The binder covered a surface built largely from loops, one of them rich in glycine and aspartate, together with short helical stretches and a hydrophobic patch on the strands. This surface belonged to a bacterial bifunctional deaminase-reductase C-terminal domain-containing protein from Eubacteriales.

Target sequence: MCKVILYIAMSLDGYIADRDGGVAWLDGDGSDCGHPGSYPDFIQTVDTVVLGYRTYHQIISELSPENWVYRGLKSYVFTHRKLLSTEEILFTDRSPADLVAELKNSSSGIWVCGGSDIANQLLEAGLIDELFISVIPTILGGGIRLFTAERSMGLMLLSVLHYNGIVEMRYRLKETPDTV

The binder was a 125-residue nanobody, numbered sequentially along its chain.

Starting sequence: QVQLVESGGGSVQAGGSLRLSCAASGQALGAGTHGWFRQAPGKEREGVAALSLQFANLYYADSVKGRFTVSLDNAKNTVYLQMNSLKPEDTALYYCAAGWSPGGRLLKPEGYKYWGQGTQVTVSA

All structures and effects on binding were computed predictions, not measurements. Each variant was made from the best design so far, and its mutations were carried forward only where stated.

Arg105Lys changed a CDR3 arginine that lay against the target's Gly30 and Cys33 and hydrogen-bonded through its backbone to Asp27. The variant was predicted to engage the target about as strongly as the starting design did. The pose shifted and the lysine found no stable partner, suggesting that the arginine's contacts mattered little at this stage.

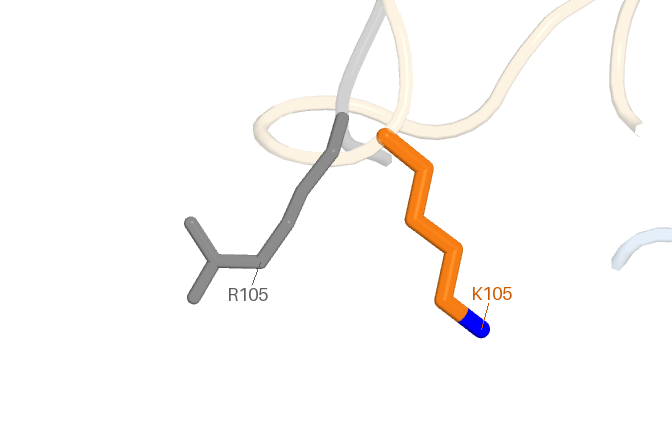
Arg105Lys, with the old binder overlaid on the new pose, the old side chain gray and the new orange; target residues, blue in other close-ups, are too distant to appear. Dashes in these pictures mark polar contacts in a single prediction; a bond that most other predictions lack is treated as absent in the text.

Phe55Asp, Tyr59Trp and Gly103Ala came together. In CDR2, Phe55 had rested on the target's Ala9, Leu26 and Ile136, and Tyr59 had hydrogen-bonded to the Leu26 backbone; Gly103 in CDR3 only grazed the surface. The net result was poorer predicted binding. The variant could not be placed reliably, so its contacts were unknown, although a charge facing a hydrophobic patch was a plausible liability.

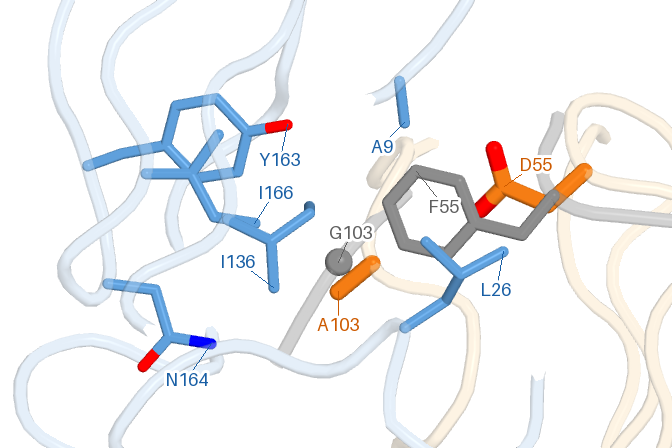
Gly103Ala and Phe55Asp, overlaid on the earlier pose, with target residues Ala9, Leu26, Ile136, Tyr163, Asn164 and Ile166.

Leu53Ile, Asn57Ala and Ser101Gly altered residues that hydrogen-bonded to the target's Tyr70, Val23 and Cys33, respectively. In the prediction, they left the binder holding the target more tightly, and all three were kept. Ile53 retained packing on Val69 and Ala57 on Val23, while Gly101 brushed Pro36. The hydrogen bonds disappeared, but new packing of binder Tyr59 on Ala24 and binder Pro102 on Ile166 may have outweighed them.

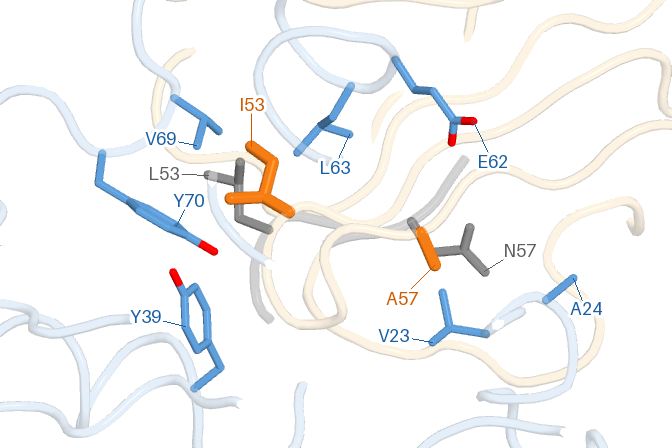
Leu53Ile and Asn57Ala, with target residues including Val23, Ala24, Val69 and Tyr70.

Gly32Leu and Leu106Pro replaced a CDR1 glycine without a steady partner and a CDR3 leucine that packed against and hydrogen-bonded to the target's Asp27. The variant was predicted to engage the target more strongly than the best design so far, and both mutations were retained. Leu32 reached the target's helical Tyr39 and Pro40, while Pro106 stayed on Asp27 without the hydrogen bond. Added hydrophobic contact, a stiffer loop or both could have helped.

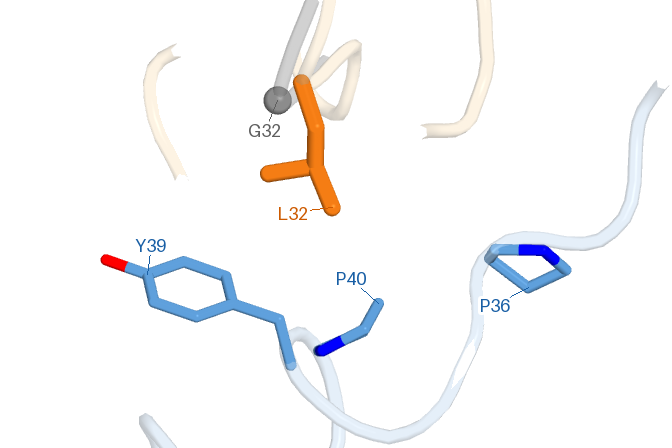
Gly32Leu beside target residues Pro36, Tyr39 and Pro40.

Phe55Val shortened the side chain lying on the target's Ala9, Leu26 and Ile136. The outcome was much poorer predicted binding. Valine reached only Leu26, which suggested that this patch required bulk and reach as well as hydrophobicity.

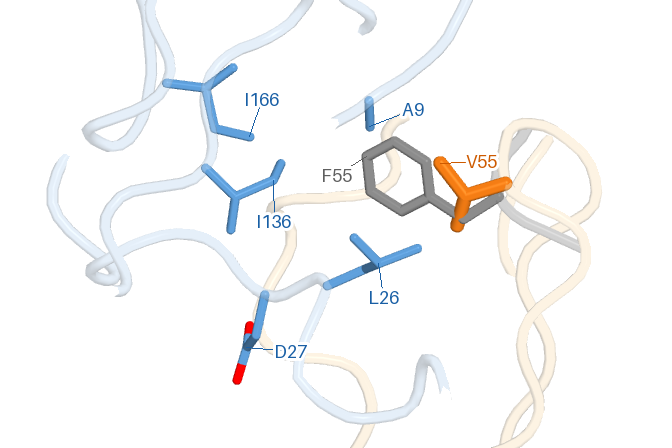
Phe55Val with target residues Ala9, Leu26, Asp27, Ile136 and Ile166.

Pro102Asp and Gly111Arg put charges into CDR3. The proline had packed on the target's Tyr163 and Ile166, with a backbone hydrogen bond to Asn164, and the glycine had skimmed Cys33. The pair was expected to leave the binder attached far less tightly. Arg111 packed on Cys33, but Asp102 kept only Tyr163. A carboxylate probably suited these nonpolar neighbours poorly, though the arginine's effect could not be separated.

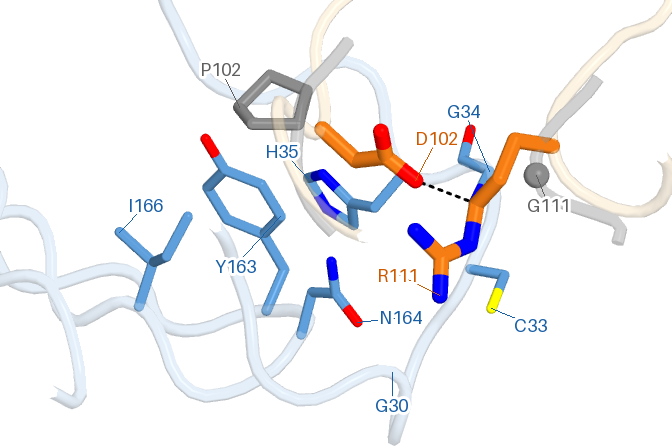
Pro102Asp and Gly111Arg, with target residues including Cys33, Tyr163, Asn164 and Ile166.

Leu51Phe, Ser52Val and Trp100Val followed. Leu51 had rested on the target's Leu63, which Ser52 touched lightly, and Trp100 had covered Gly34 and Pro36. The modelled variant engaged the target far less strongly than the best design so far. Phe51 added the target's Val69 and Val100 added His35, while Val52 had no lasting contact. However, the binder's framework lost its salt bridge from Arg19 to target Glu66 and its contacts with Pro65 and Leu63, perhaps because extra bulk in CDR2 displaced it.

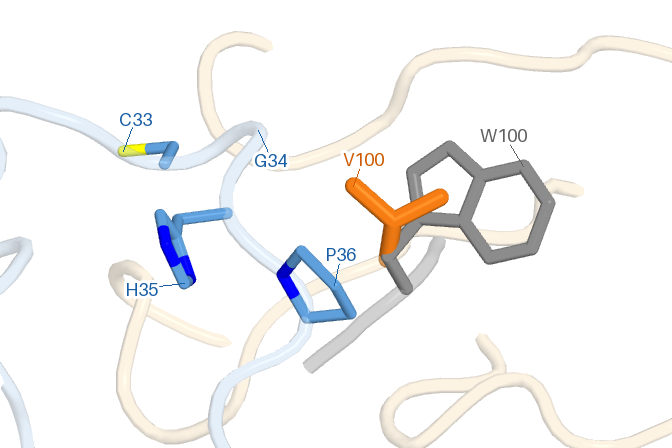
Trp100Val beside target residues Cys33 to Pro36.

Leu58Lys replaced a CDR2 leucine lying against the target's helical Glu62 and Leu63. The result was much weaker predicted binding. Lysine kept both neighbours and hydrogen-bonded to the Glu62 backbone, but formed no salt bridge, and the same framework contacts vanished again. A local gain had apparently come at the expense of the adjoining interface.

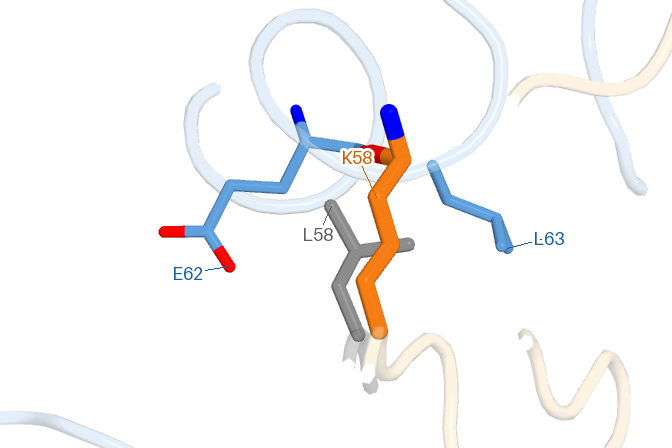
Leu58Lys with target residues Glu62 and Leu63.

Pro102Ala removed the ring that sat on the target's Tyr163 and Ile166. By prediction, this left the binder gripping more tightly, and the mutation was kept. Ala102 packed on the target's Pro36 and Tyr163, preserved the bond to Asn164 and gained a backbone-to-backbone hydrogen bond with His35. Binder Gly103 also bonded to target Gly28. Unlike proline, alanine has an amide hydrogen and a freer backbone, which probably let the two loops pair more closely.

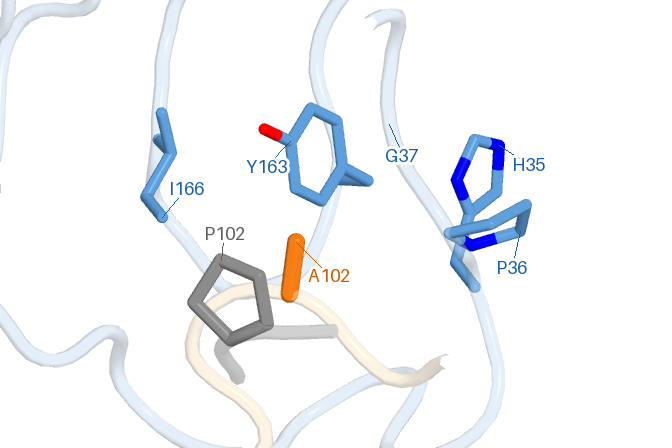
Pro102Ala with target residues His35, Pro36, Gly37, Tyr163 and Ile166.

Arg105Gly removed a side chain that now hydrogen-bonded to the backbone of the target's Gly28 and Asp29. The variant was computed to engage the target less strongly than the best design so far. Glycine merely brushed Asp27. The arginine had apparently become useful against this acidic loop, although lysine had been tolerated earlier, when its contacts were different.

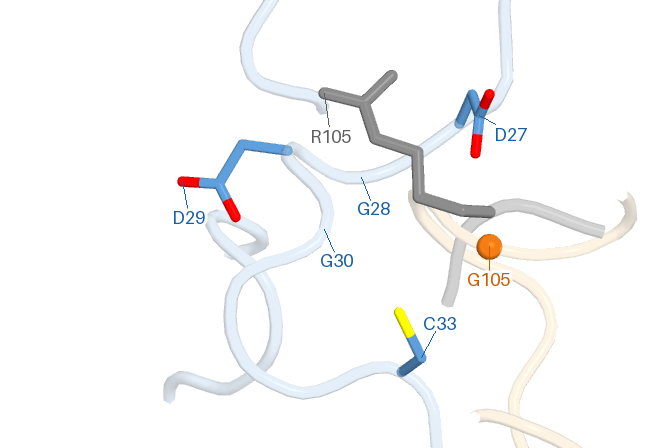
Arg105Gly with target residues Asp27 to Gly30 and Cys33.

Tyr59Asn replaced a ring that packed on the target's Leu26 and hydrogen-bonded to its backbone. The outcome was far poorer predicted binding. Asparagine only grazed Ala24, and binder Ala57 lost its contact with Val23. The shorter side chain, though able to hydrogen-bond, probably could not span the gap.

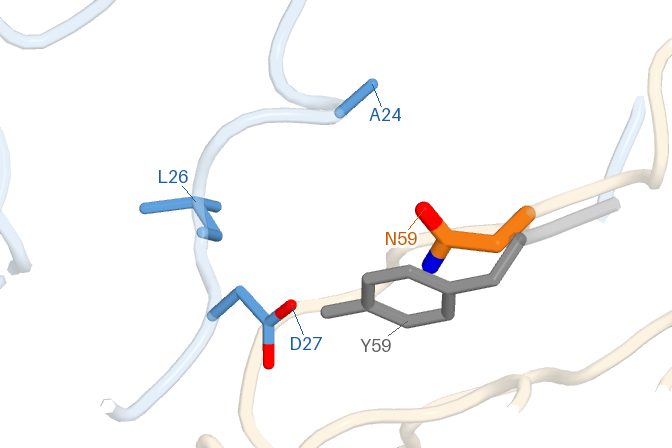
Tyr59Asn with target residues Ala24, Leu26 and Asp27.

Ala57Asp, Gly104Ala and Pro106His were combined. Ala57 had rested on the target's Val23 and Pro106 on Asp27, while Gly104 made only glancing contacts. Together they were predicted to leave the binder far more loosely bound. The pose moved, Asp57 lost Val23, Ala104 and His106 scarcely reached Asp27, and binder Tyr59 let go of Leu26. A charge beside valine or a distorted CDR3 could have been responsible.

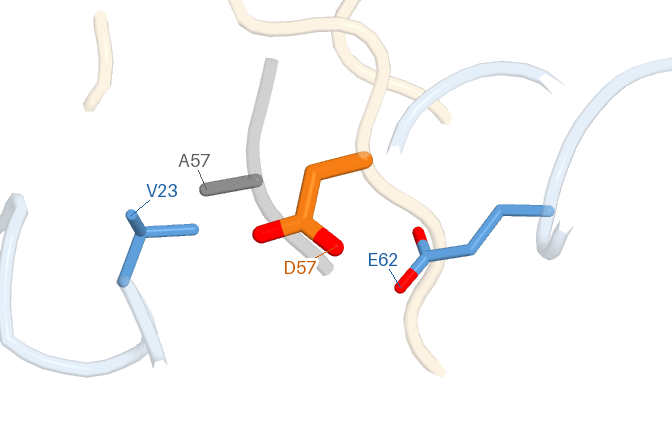
Ala57Asp with target residues Val23 and Glu62.

Ala28Thr, Trp100Phe and Arg105Gly changed a CDR1 residue with no steady contact, a tryptophan now skimming the target's Gly34 to Pro36, and the arginine on the acidic loop. The variant was predicted to engage the target much less strongly than the best design so far. Thr28 remained free, Phe100 skimmed the same stretch, and Gly105 kept only a backbone bond to Asp27. The drop exceeded that of Arg105Gly alone, for reasons the contacts did not reveal.

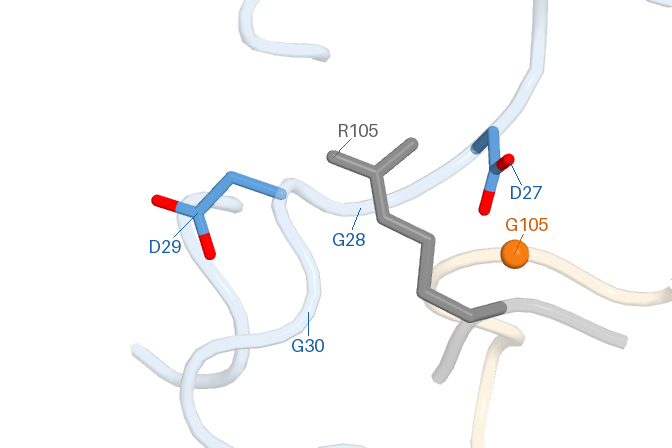
Arg105Gly with target residues Asp27 to Gly30.

Ser52Thr added a methyl group to a CDR2 residue that hardly touched the target's Leu63. The net effect was much poorer computed binding. Threonine touched Leu63 just as lightly, but binder Asn74 lost its packing on Arg71 and binder Ala102 its bond to Asn164. Local contacts offered no explanation; a branched side chain, also present in Ser52Val, may have disturbed the loop's shape.

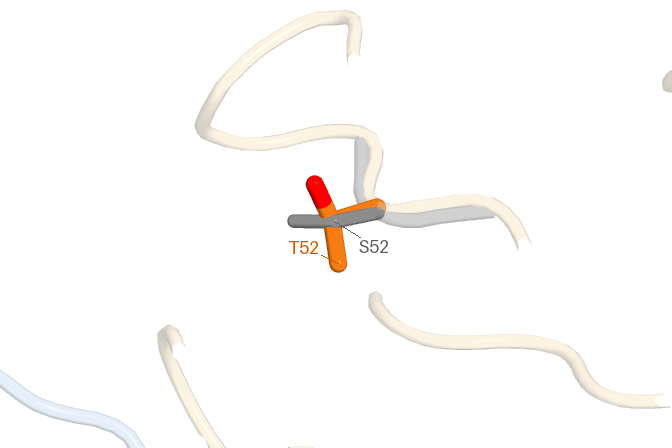
Ser52Thr, with no target residue near enough to be drawn.

Ala57Val, Leu58Thr and Trp100Tyr altered the alanine on the target's Val23, the leucine on Glu62 and Leu63, and the tryptophan near Pro36. They were expected to leave the binder holding far less tightly. Val57 added Leu26 and Tyr100 packed on Pro36, while Thr58 exchanged its packing for hydrogen bonds to Glu62. Lost hydrophobic contact there and at binder Ile53 and Tyr59 may have outweighed the gains.

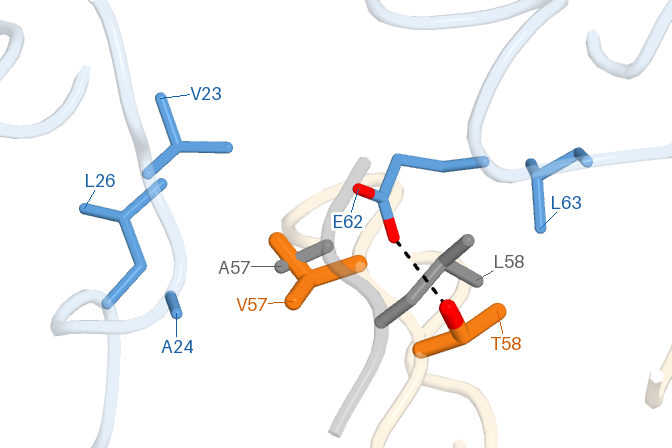
Leu58Thr and Ala57Val with target residues Val23, Ala24, Leu26, Glu62 and Leu63.

Gly111Ala changed a CDR3 glycine at the fringe of the target's Cys33 and Gly34. The variant was predicted to engage the target more strongly than the best design so far, and it was adopted. Alanine still only brushed Cys33, so contacts did not explain the gain. Reduced loop flexibility was one possibility.

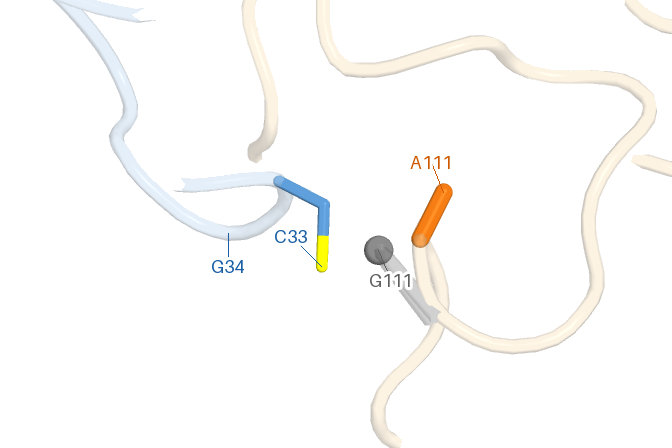
Gly111Ala with target residues Cys33 and Gly34.

Gly101Lys, Ala102Leu and Glu110Phe enlarged three CDR3 residues. Gly101 and Glu110 had made light contacts around the target's Cys33, whereas Ala102 had held His35, Pro36, Tyr163 and Asn164. The result was far weaker predicted binding. Phe110 packed on Gly30 and Cys33, but Lys101 made little contact, Leu102 lost its partners, and binder Gly103 lost its backbone bonds to Gly28 and Gly30. The larger side chains probably kept the loops apart.

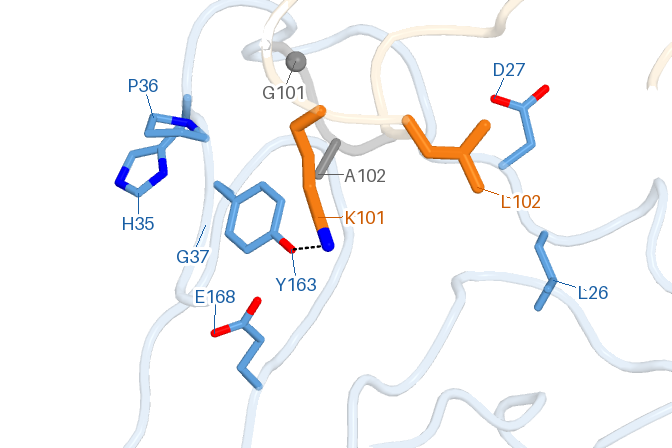
Ala102Leu and Gly101Lys, with target residues including His35, Pro36 and Tyr163.

The best design overall carried Gly32Leu, Leu53Ile, Asn57Ala, Ser101Gly, Pro102Ala, Leu106Pro and Gly111Ala. It was predicted to bind far better than the starting design, with a confidently modelled interface.

Final sequence: QVQLVESGGGSVQAGGSLRLSCAASGQALGALTHGWFRQAPGKEREGVAALSIQFAALYYADSVKGRFTVSLDNAKNTVYLQMNSLKPEDTALYYCAAGWGAGGRPLKPEAYKYWGQGTQVTVSA

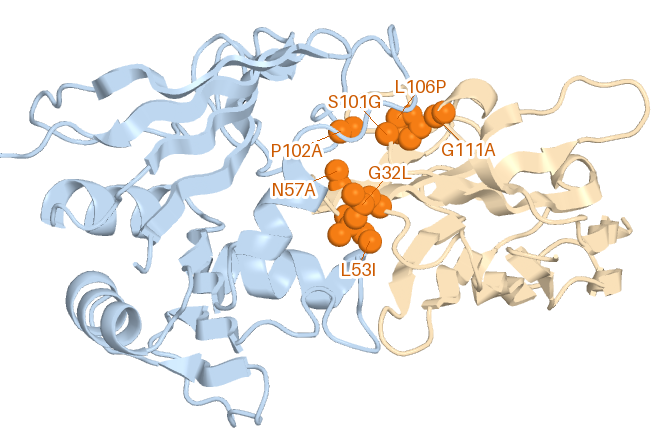
The final complex, with the target pale blue, the binder pale orange and side chains that differ from the start as orange spheres.

Against this target, the predictions favored a largely hydrophobic CDR2: Phe55 reaching the target's Ala9, Leu26, Ile136 and Ile166, Tyr59 bonding to the Leu26 backbone, and Leu58 lying on Glu62 and Leu63. In CDR3 they favored small residues at positions 101 to 104, especially Ala102, allowing backbone to pair with backbone, along with Arg105 against the acidic loop and alanine at 111. Binder Leu32 on the target's Tyr39 and Pro40, Ile53, Ala57, Gly101 and Pro106 belonged to favorable combinations, but were never tested singly.

The predictions disfavored shortening the binder's aromatic residues at 55 and 59, lysine at 58, branching at 52 and glycine at 105. Combinations that placed charge or bulk at 57 or 102, or replaced Trp100, also fared poorly. New local contacts did not rescue variants that lost the framework's hold on the target's Leu63 to Glu66, including the salt bridge from binder Arg19.